The target is MsrB, a peptide methionine sulfoxide reductase that repairs oxidized methionine in proteins.

Target sequence: MAQNKIEKSEEDWKSVLTPEQYHVLRQKGTERPFSGNLYYNKEKGIYTCAACGQELFSSDTKFESGTGWPSFYDVISSDRVRLHEDNSYFMKRIEVVCSRCGSHLGHVFEDGPEPTGQRYCINSVSLGFTKEEDTGKEKE

Starting antibody Fv: VH: QVQLVQSGAEVKKPGASVKVSCKAFGYTFWDHSIHWVRQAPGQGLEWVGWIDPDNGITNYAQKFQGRVTMTRDTSISTAYMELSRLRSDDTAVYYCARNAYDELGFGIWGQGTMVTVSS VL: DIQMTQSPSSVSASVGDRVTIACRASESIIDELNWYQQRPGKAPQLLIYAADVLASGVPSRFSGSGSGTDFTLTINSLQPEDFATYYCQQSLTIRKTFGGGTKLEIK

Predicted starting complex, target first:
């Protein structure tokens, strides 16, 4: 079940996001390939929406695609994203947005690996990352 | 220095299999995917497939589905491409390649492995 | 799969000339287009990625342009070492596809 939706004005979003984050997450921008810190990240953990913190992808589904953007073959749960048809650039693509805050994350393609055949191609700047040991689990 | 070094030339008969190796040097092997590209004599470049060495996930060009298997052994930093049920039109130089750091496209290539399929 | 068409298939030119090579994608690839140079008997070498970004160590006489479906490689002031075959390649999808190549020959 997705967390409760977050409503903020665009001015409020501008105040809490960096200019690059705002451009990508709120204005549907695309980061340059290999420009984000998370493309090569191999640590175990959870990828979150950079705008609202919702958990989106597990490191278990991440793969090195050679595209320059973080790639995942599945979402952590289907209710964490919404999919929209995107006809920009004279091509049909499927946009992936955060279900909690509506922020643009990237696109999903059907050229991915097994078991899903899907490739969620996600802007690194749209993601935060919580290491497995930092996921809030109590430690003795 | 980052380098990919491939196994030597192979001569095979139709119907046989070939397994080409690609040993990586000078970097952390599982950080970068390995792509395989072939080139028949006098012809252009043809992508065969790809493997993520960290987890073994693969994707193959449609024409090679069912005949190609890509694997790796992380303990010796080596990727493999095996092509089965060889035909004469599989005669080609087979390259392994990867992206250079922070560059799209294949900035680092192995030297190539000639595979000749003849009766 | 996305088909890549190069033109011309060959071109003859002299040292010092300016040469352009075209590449067309069967559907939009935005700017996900790479260019390679291959000398006879050698592995290809990356020249340009993301349509217009020079790879490390590539001379500035090489440049790329284009977006969507139509792309161009330009070589200004040809040098003797530039006589080779040039390939474009789309990298939008995991399954990469190459153009058929353009052979650049000395006149």

The site is mostly loops. It includes the stretch from Lys62 to Trp69, the aromatic residues Phe34 and Tyr40, Met91, and Asp111 through Pro113, along with Arg119 on a strand.

Antibody residues carry H: or L: for the heavy or light chain, and target residues have no prefix. Numbering runs sequentially along each chain. Each design is compared with its parent, the best design so far. All structures and binding outcomes here come from computation, not measurement.

## Design 1: H:102 and L:32

What do H:Asp102Glu and L:Glu32Leu do? The aspartate grazes Phe34 and Tyr40, while the light-chain glutamate rests against Trp69.

Prediction: The replacements are expected to be harmless but no help, so the parent stays. Both new side chains keep the old contacts, suggesting some tolerance at these positions.

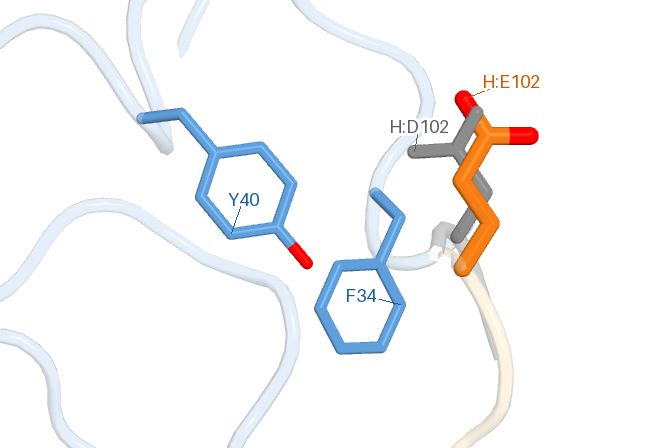
H:Asp102Glu near Phe34 and Tyr40, with the old side chain gray, the new one orange and target residues blue. The close-ups each come from a single predicted structure, whose polar contacts are dashed; the text counts only contacts that most of the models share.

## Design 2: H:103 and L:92

How does H:Glu103Met fare with L:Leu92Glu? H:Glu103 only brushes Phe34. L:Leu92 lies against Met91, and its backbone hydrogen-bonds to Arg119.

Prediction: This pair is predicted to destabilize the complex severely. No reliable structure emerges, but putting a charge against nonpolar Met91 may be costly.

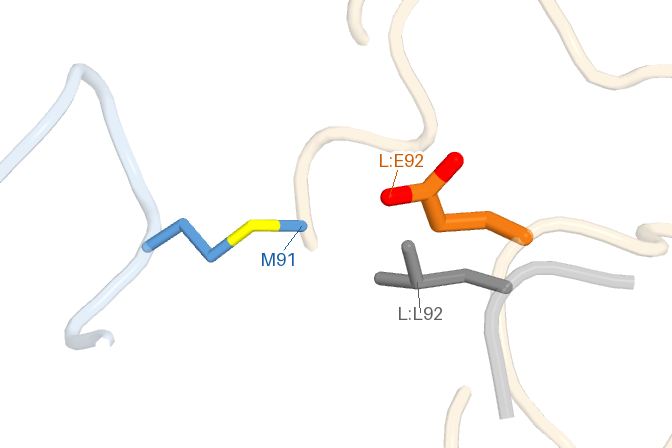
L:Leu92Glu beside Met91.

## Design 3: H:104 and L:94

What about H:Leu104Tyr with L:Ile94Leu? H:Leu104 contacts Pro33, Phe34 and Thr67. L:Ile94 touches Phe63, Asp111 and Arg119, with a hydrogen bond from its backbone to Asp111.

Prediction: The combination is computed to be harmful. Its binding geometry is uncertain, though the bulkier ring or the shifted branch could fit poorly.

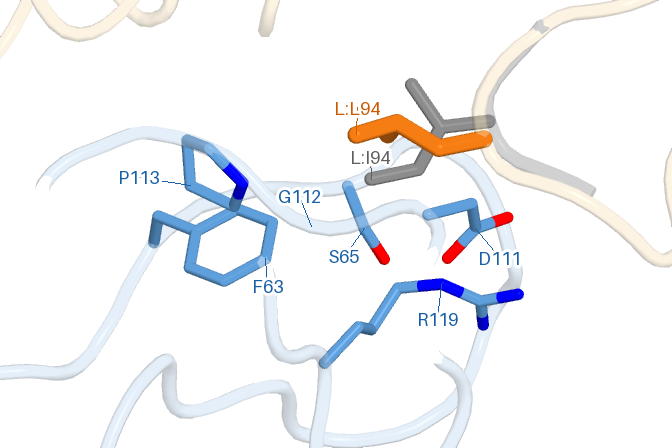
L:Ile94Leu among Phe63, Ser65, Asp111 and Arg119.

## Design 4: H:99 and H:102

What follows from H:Asn99Leu and H:Asp102Trp? The asparagine hydrogen-bonds to the Gly66 backbone, and the aspartate lightly touches Phe34 and Tyr40.

Prediction: Together they are predicted to destabilize the complex. The new contacts are unclear, but leucine's side chain cannot make that hydrogen bond, and tryptophan may crowd its neighbors.

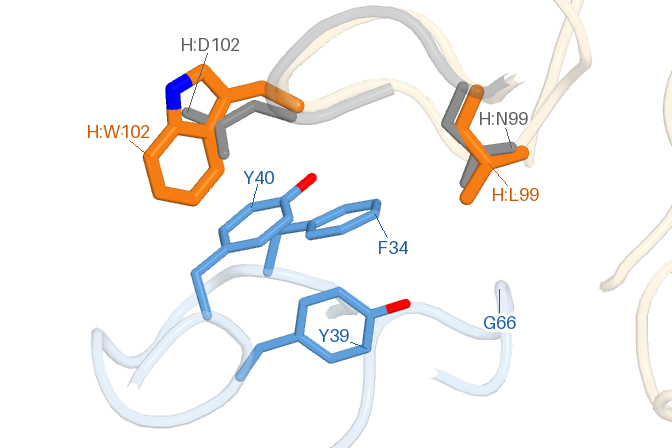
H:Asn99Leu and H:Asp102Trp with Phe34, Tyr39, Tyr40 and Gly66.

## Design 5: H:100 and L:92

Does pairing H:Ala100Leu with L:Leu92Thr matter? The alanine has no consistent target contact, whereas L:Leu92 meets Met91 and Arg119.

Prediction: The modelled effect is very harmful, with no dependable bound arrangement. Threonine may lose leucine's nonpolar fit, or added bulk at H:100 may distort that loop.

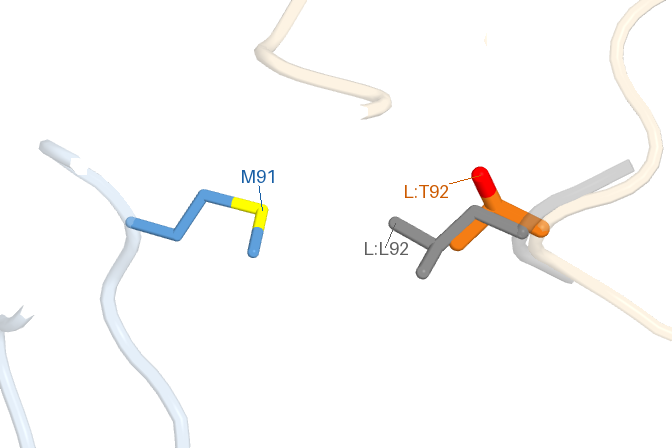
L:Leu92Thr next to Met91.

## Design 6: H:104 and L:91

How does the site receive H:Leu104Arg and L:Ser91Arg? The leucine sits against Pro33, Phe34 and Thr67, while the serine makes no lasting target contact.

Prediction: Strong destabilization is predicted, and the antibody cannot be placed confidently. Long, charged side chains may be hard to accommodate, particularly against the nonpolar Pro33 and Phe34.

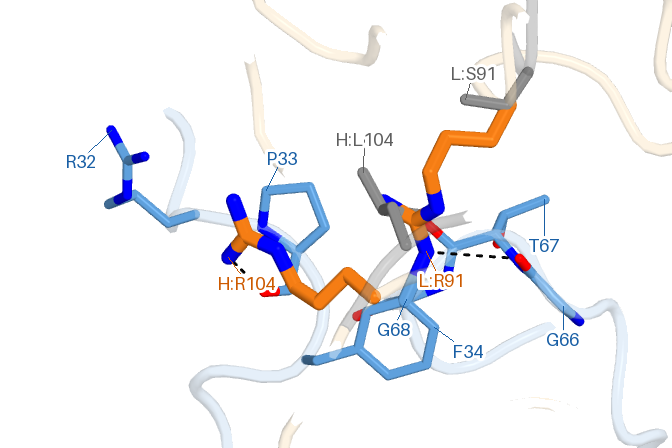
H:Leu104Arg and L:Ser91Arg with Pro33, Phe34, Gly66 and Thr67.

## Design 7: H:99 and H:101

What happens with H:Asn99Arg and H:Tyr101Glu? The asparagine bonds to the Gly66 backbone, and the tyrosine leans on Tyr40.

Prediction: This exchange is predicted to be neutral, leaving the parent in place. H:Arg99 contacts Phe34 and Gly66 and forms a salt bridge with Glu64, while H:Glu101 scarcely reaches Tyr40. H:Asp102 gains a hydrogen bond to Tyr40, but H:His32 leaves that ring and H:Ser33 loses a bond to Glu64. Gains and losses plausibly cancel.

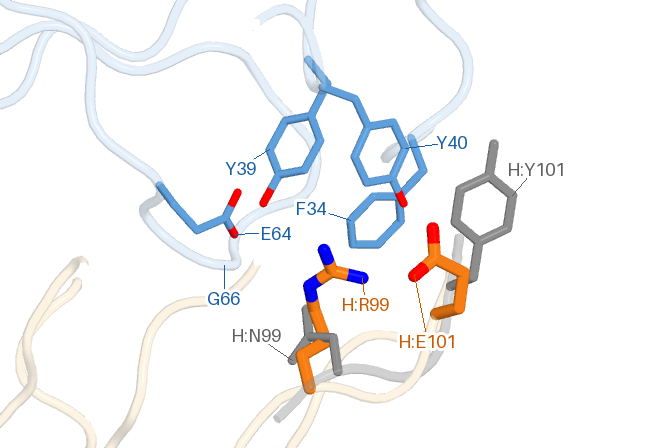
H:Asn99Arg and H:Tyr101Glu with Phe34, Tyr40, Glu64 and Gly66.

## Design 8: H:52 and L:95

Where do H:Asp52Glu and L:Arg95Leu lead? The aspartate nestles against Glu64 and hydrogen-bonds to its backbone. The arginine has no regular target partner.

Prediction: They are expected to be highly harmful. Without a trustworthy structure, the cause is a guess: glutamate may overshoot a close contact, or L:Arg95 may support the antibody's own loops.

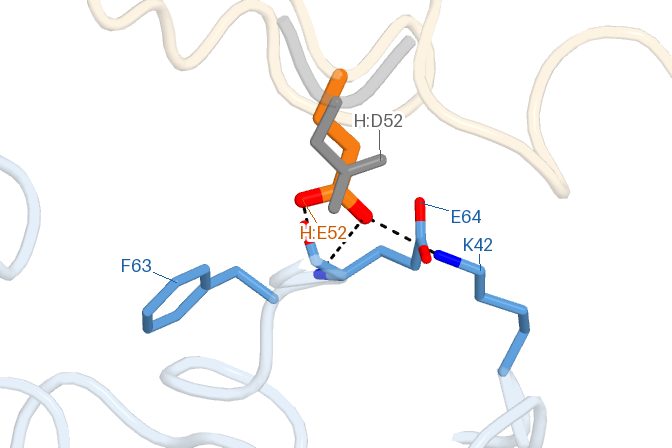
H:Asp52Glu near Lys42, Phe63 and Glu64.

## Design 9: H:104 and L:96

What comes of H:Leu104Ala with L:Lys96Arg? The leucine touches Pro33, Phe34 and Thr67, and the lysine has no persistent target contact.

Prediction: The pair is predicted to stabilize the complex, and this design becomes the parent. L:Arg96 hydrogen-bonds to the Gly66 backbone, while H:Ala104 retains only Phe34. H:Asp102 bonds to Tyr40 as H:Tyr101 leaves it, and L:Ile94 picks up Ser65. The new hydrogen bonds may outweigh the lost packing.

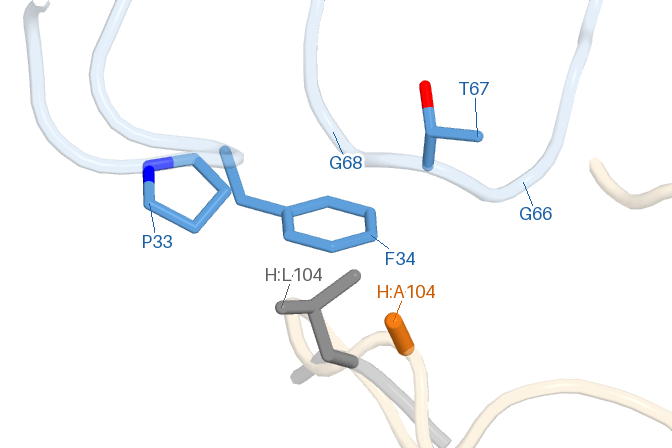
H:Leu104Ala beside Pro33, Phe34 and Thr67.

## Design 10: H:104 and L:94

How do H:Ala104Leu and L:Ile94Glu compare with that parent? The alanine touches Phe34. The isoleucine contacts Phe63, Ser65 and Arg119, and its backbone bonds to Asp111.

Prediction: The combination is computed to be helpful, and both replacements carry forward. L:Glu94 keeps the backbone bond, hydrogen-bonds to Ser65 and forms a salt bridge with Arg119. The restored H:Leu104 regains Thr67, and H:His35 bonds to the Ser65 backbone.

These gains apparently outweigh the like charge of nearby Asp111 and the loss of hydrogen bonds to the Glu64 and Gly112 backbones.

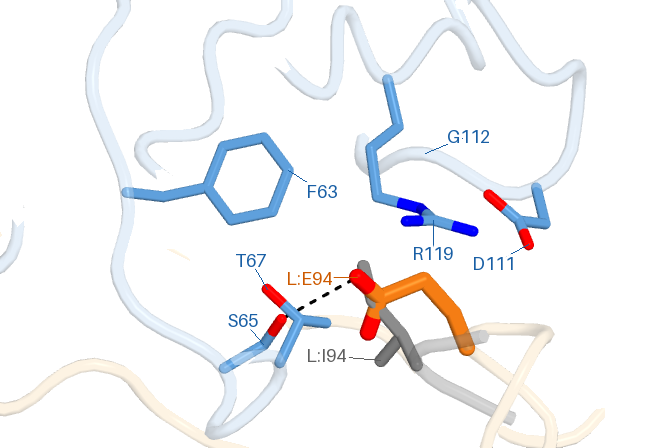
L:Ile94Glu among Phe63, Ser65, Asp111 and Arg119.

## Design 11: H:59 and L:92

What is the effect of H:Asn59Asp plus L:Leu92Tyr? The asparagine touches Pro113 and bonds to the Asp111 backbone. The leucine's backbone bonds to Arg119.

Prediction: The modelled complex is greatly destabilized, with no well-defined geometry. Aspartate could repel Asp111, and tyrosine may be too large for its position.

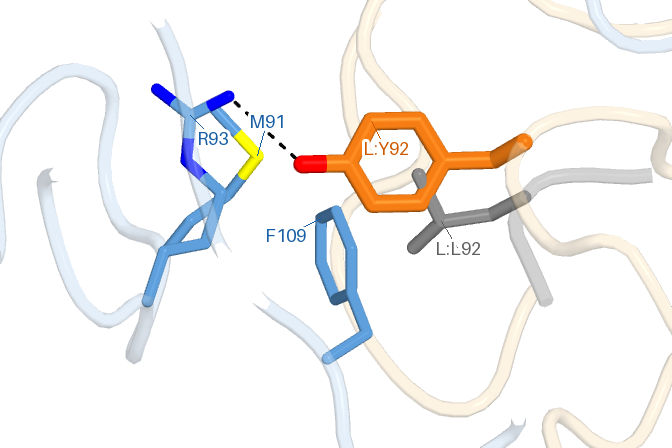
L:Leu92Tyr near Met91, Arg93 and Phe109.

## Design 12: H:33 and H:104

What if H:Ser33Thr accompanies H:Leu104Asn? The serine hydrogen-bonds to Glu64 through backbone and side chain, and also touches Ser65. The leucine meets Phe34 and Thr67.

Prediction: This design is predicted to be very harmful to binding. Its contacts are unresolved, but threonine's extra methyl could crowd Glu64, and polar asparagine may suit Phe34 poorly.

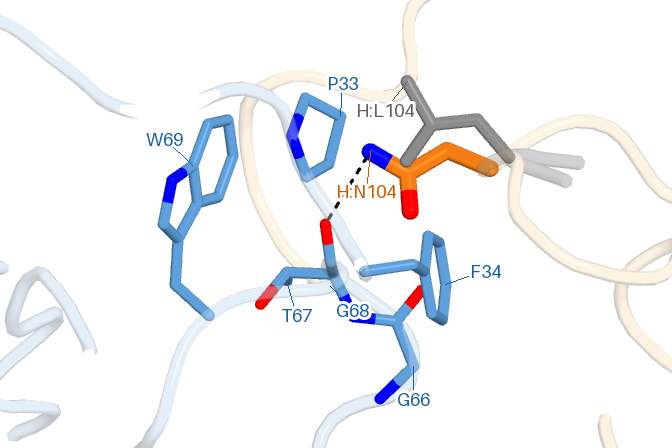
H:Leu104Asn with Pro33, Phe34, Thr67 and Trp69.

## Design 13: L:28 and L:30

Do L:Ser28Tyr and L:Ile30Val shift the balance? Both original residues rest against Met91.

Prediction: They are expected to be harmless, without a gain, and are not kept. L:Tyr28 spreads across Tyr89, Phe90 and Met91, while L:Val30 still reaches Met91. The contacts alone do not explain why broader packing brings no benefit.

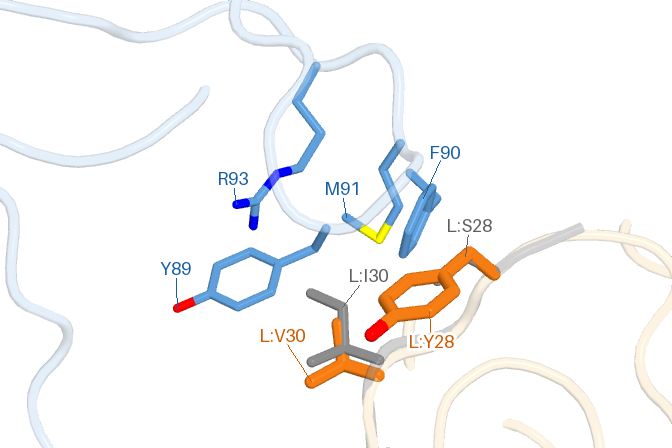
L:Ser28Tyr and L:Ile30Val beside Tyr89, Phe90, Met91 and Arg93.

## Design 14: H:59 and H:101

How does H:Asn59Ile work with H:Tyr101Lys? The asparagine bonds to the Asp111 backbone and touches Pro113. In this parent, the tyrosine has no stable target contact.

Prediction: These replacements are predicted to stabilize the complex, giving a new parent. H:Ile59 lies against Gly112 and Pro113, H:Lys101 skims Tyr40, and the H:Asp102 backbone gains a hydrogen bond to Tyr40. Nonpolar packing may more than repay asparagine's lost bond, though either replacement could be responsible.

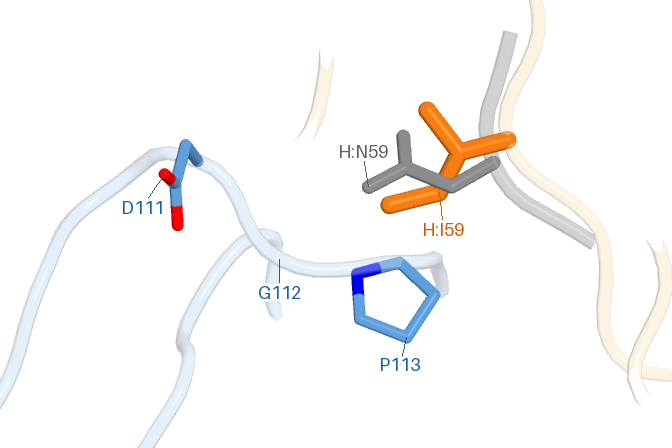
H:Asn59Ile alongside Asp111, Gly112 and Pro113.

## Design 15: L:92 and L:96

What results from L:Leu92Tyr with L:Arg96Ala? The leucine's backbone bonds to Arg119, and the arginine now bonds to the Ser65 backbone.

Prediction: A large destabilization is computed, and no convincing bound structure appears. Alanine cannot supply arginine's side-chain hydrogen bond, but tyrosine, also present in design 11, could equally be the cause.

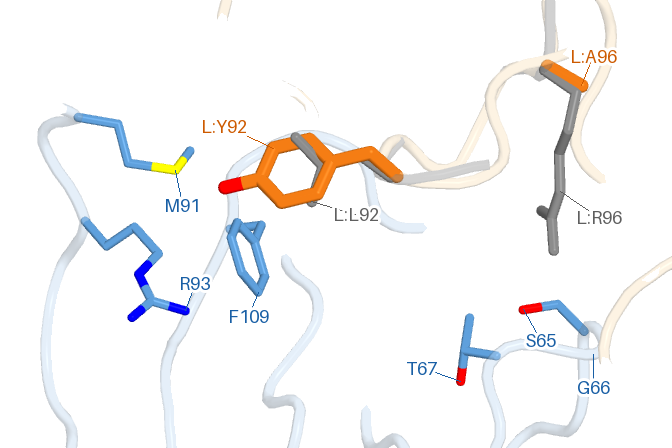
L:Leu92Tyr and L:Arg96Ala overlaid on the parent's structure, with Ser65, Gly66, Met91 and Arg93.

## What MsrB wants from a binder

Design 14 is the best of the series, with a confidently modelled interface and far better predicted binding than the start. It carries H:Asn59Ile, H:Tyr101Lys, L:Ile94Glu and L:Lys96Arg.

Final sequence: VH: QVQLVQSGAEVKKPGASVKVSCKAFGYTFWDHSIHWVRQAPGQGLEWVGWIDPDNGITIYAQKFQGRVTMTRDTSISTAYMELSRLRSDDTAVYYCARNAKDELGFGIWGQGTMVTVSS VL: DIQMTQSPSSVSASVGDRVTIACRASESIIDELNWYQQRPGKAPQLLIYAADVLASGVPSRFSGSGSGTDFTLTINSLQPEDFATYYCQQSLTERRTFGGGTKLEIK

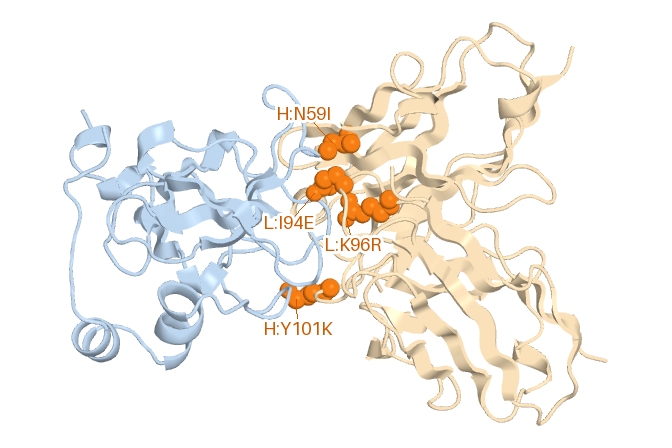
The final complex, with MsrB pale blue, the antibody pale orange and side chains that differ from the start as orange spheres.

The predictions favor hydrogen-bonding partners for the loop from Lys62 to Gly66, especially its backbone. H:Ser33, H:His35, H:Asp52, H:Asn55, H:Asn99 and L:Arg96 supply them. They also favor an acidic L:94 linking Ser65 and Arg119, and a polar H:102 engaging Tyr40.

Nonpolar contacts complete the interface: H:Trp50 and H:Ile57 on Phe63, H:Ile59 on Pro113, L:Ile30 on Met91, and leucine or alanine at H:104 on Phe34. L:28, L:32 and H:101 appear more forgiving.

Because replacements come in pairs, individual blame is tentative. Still, the predictions favor keeping L:Leu92, since every design that changes it fares much worse. They also argue against tyrosine, arginine or asparagine at H:104, an acid at H:59, and extra bulk at H:33 or H:52 beside Glu64.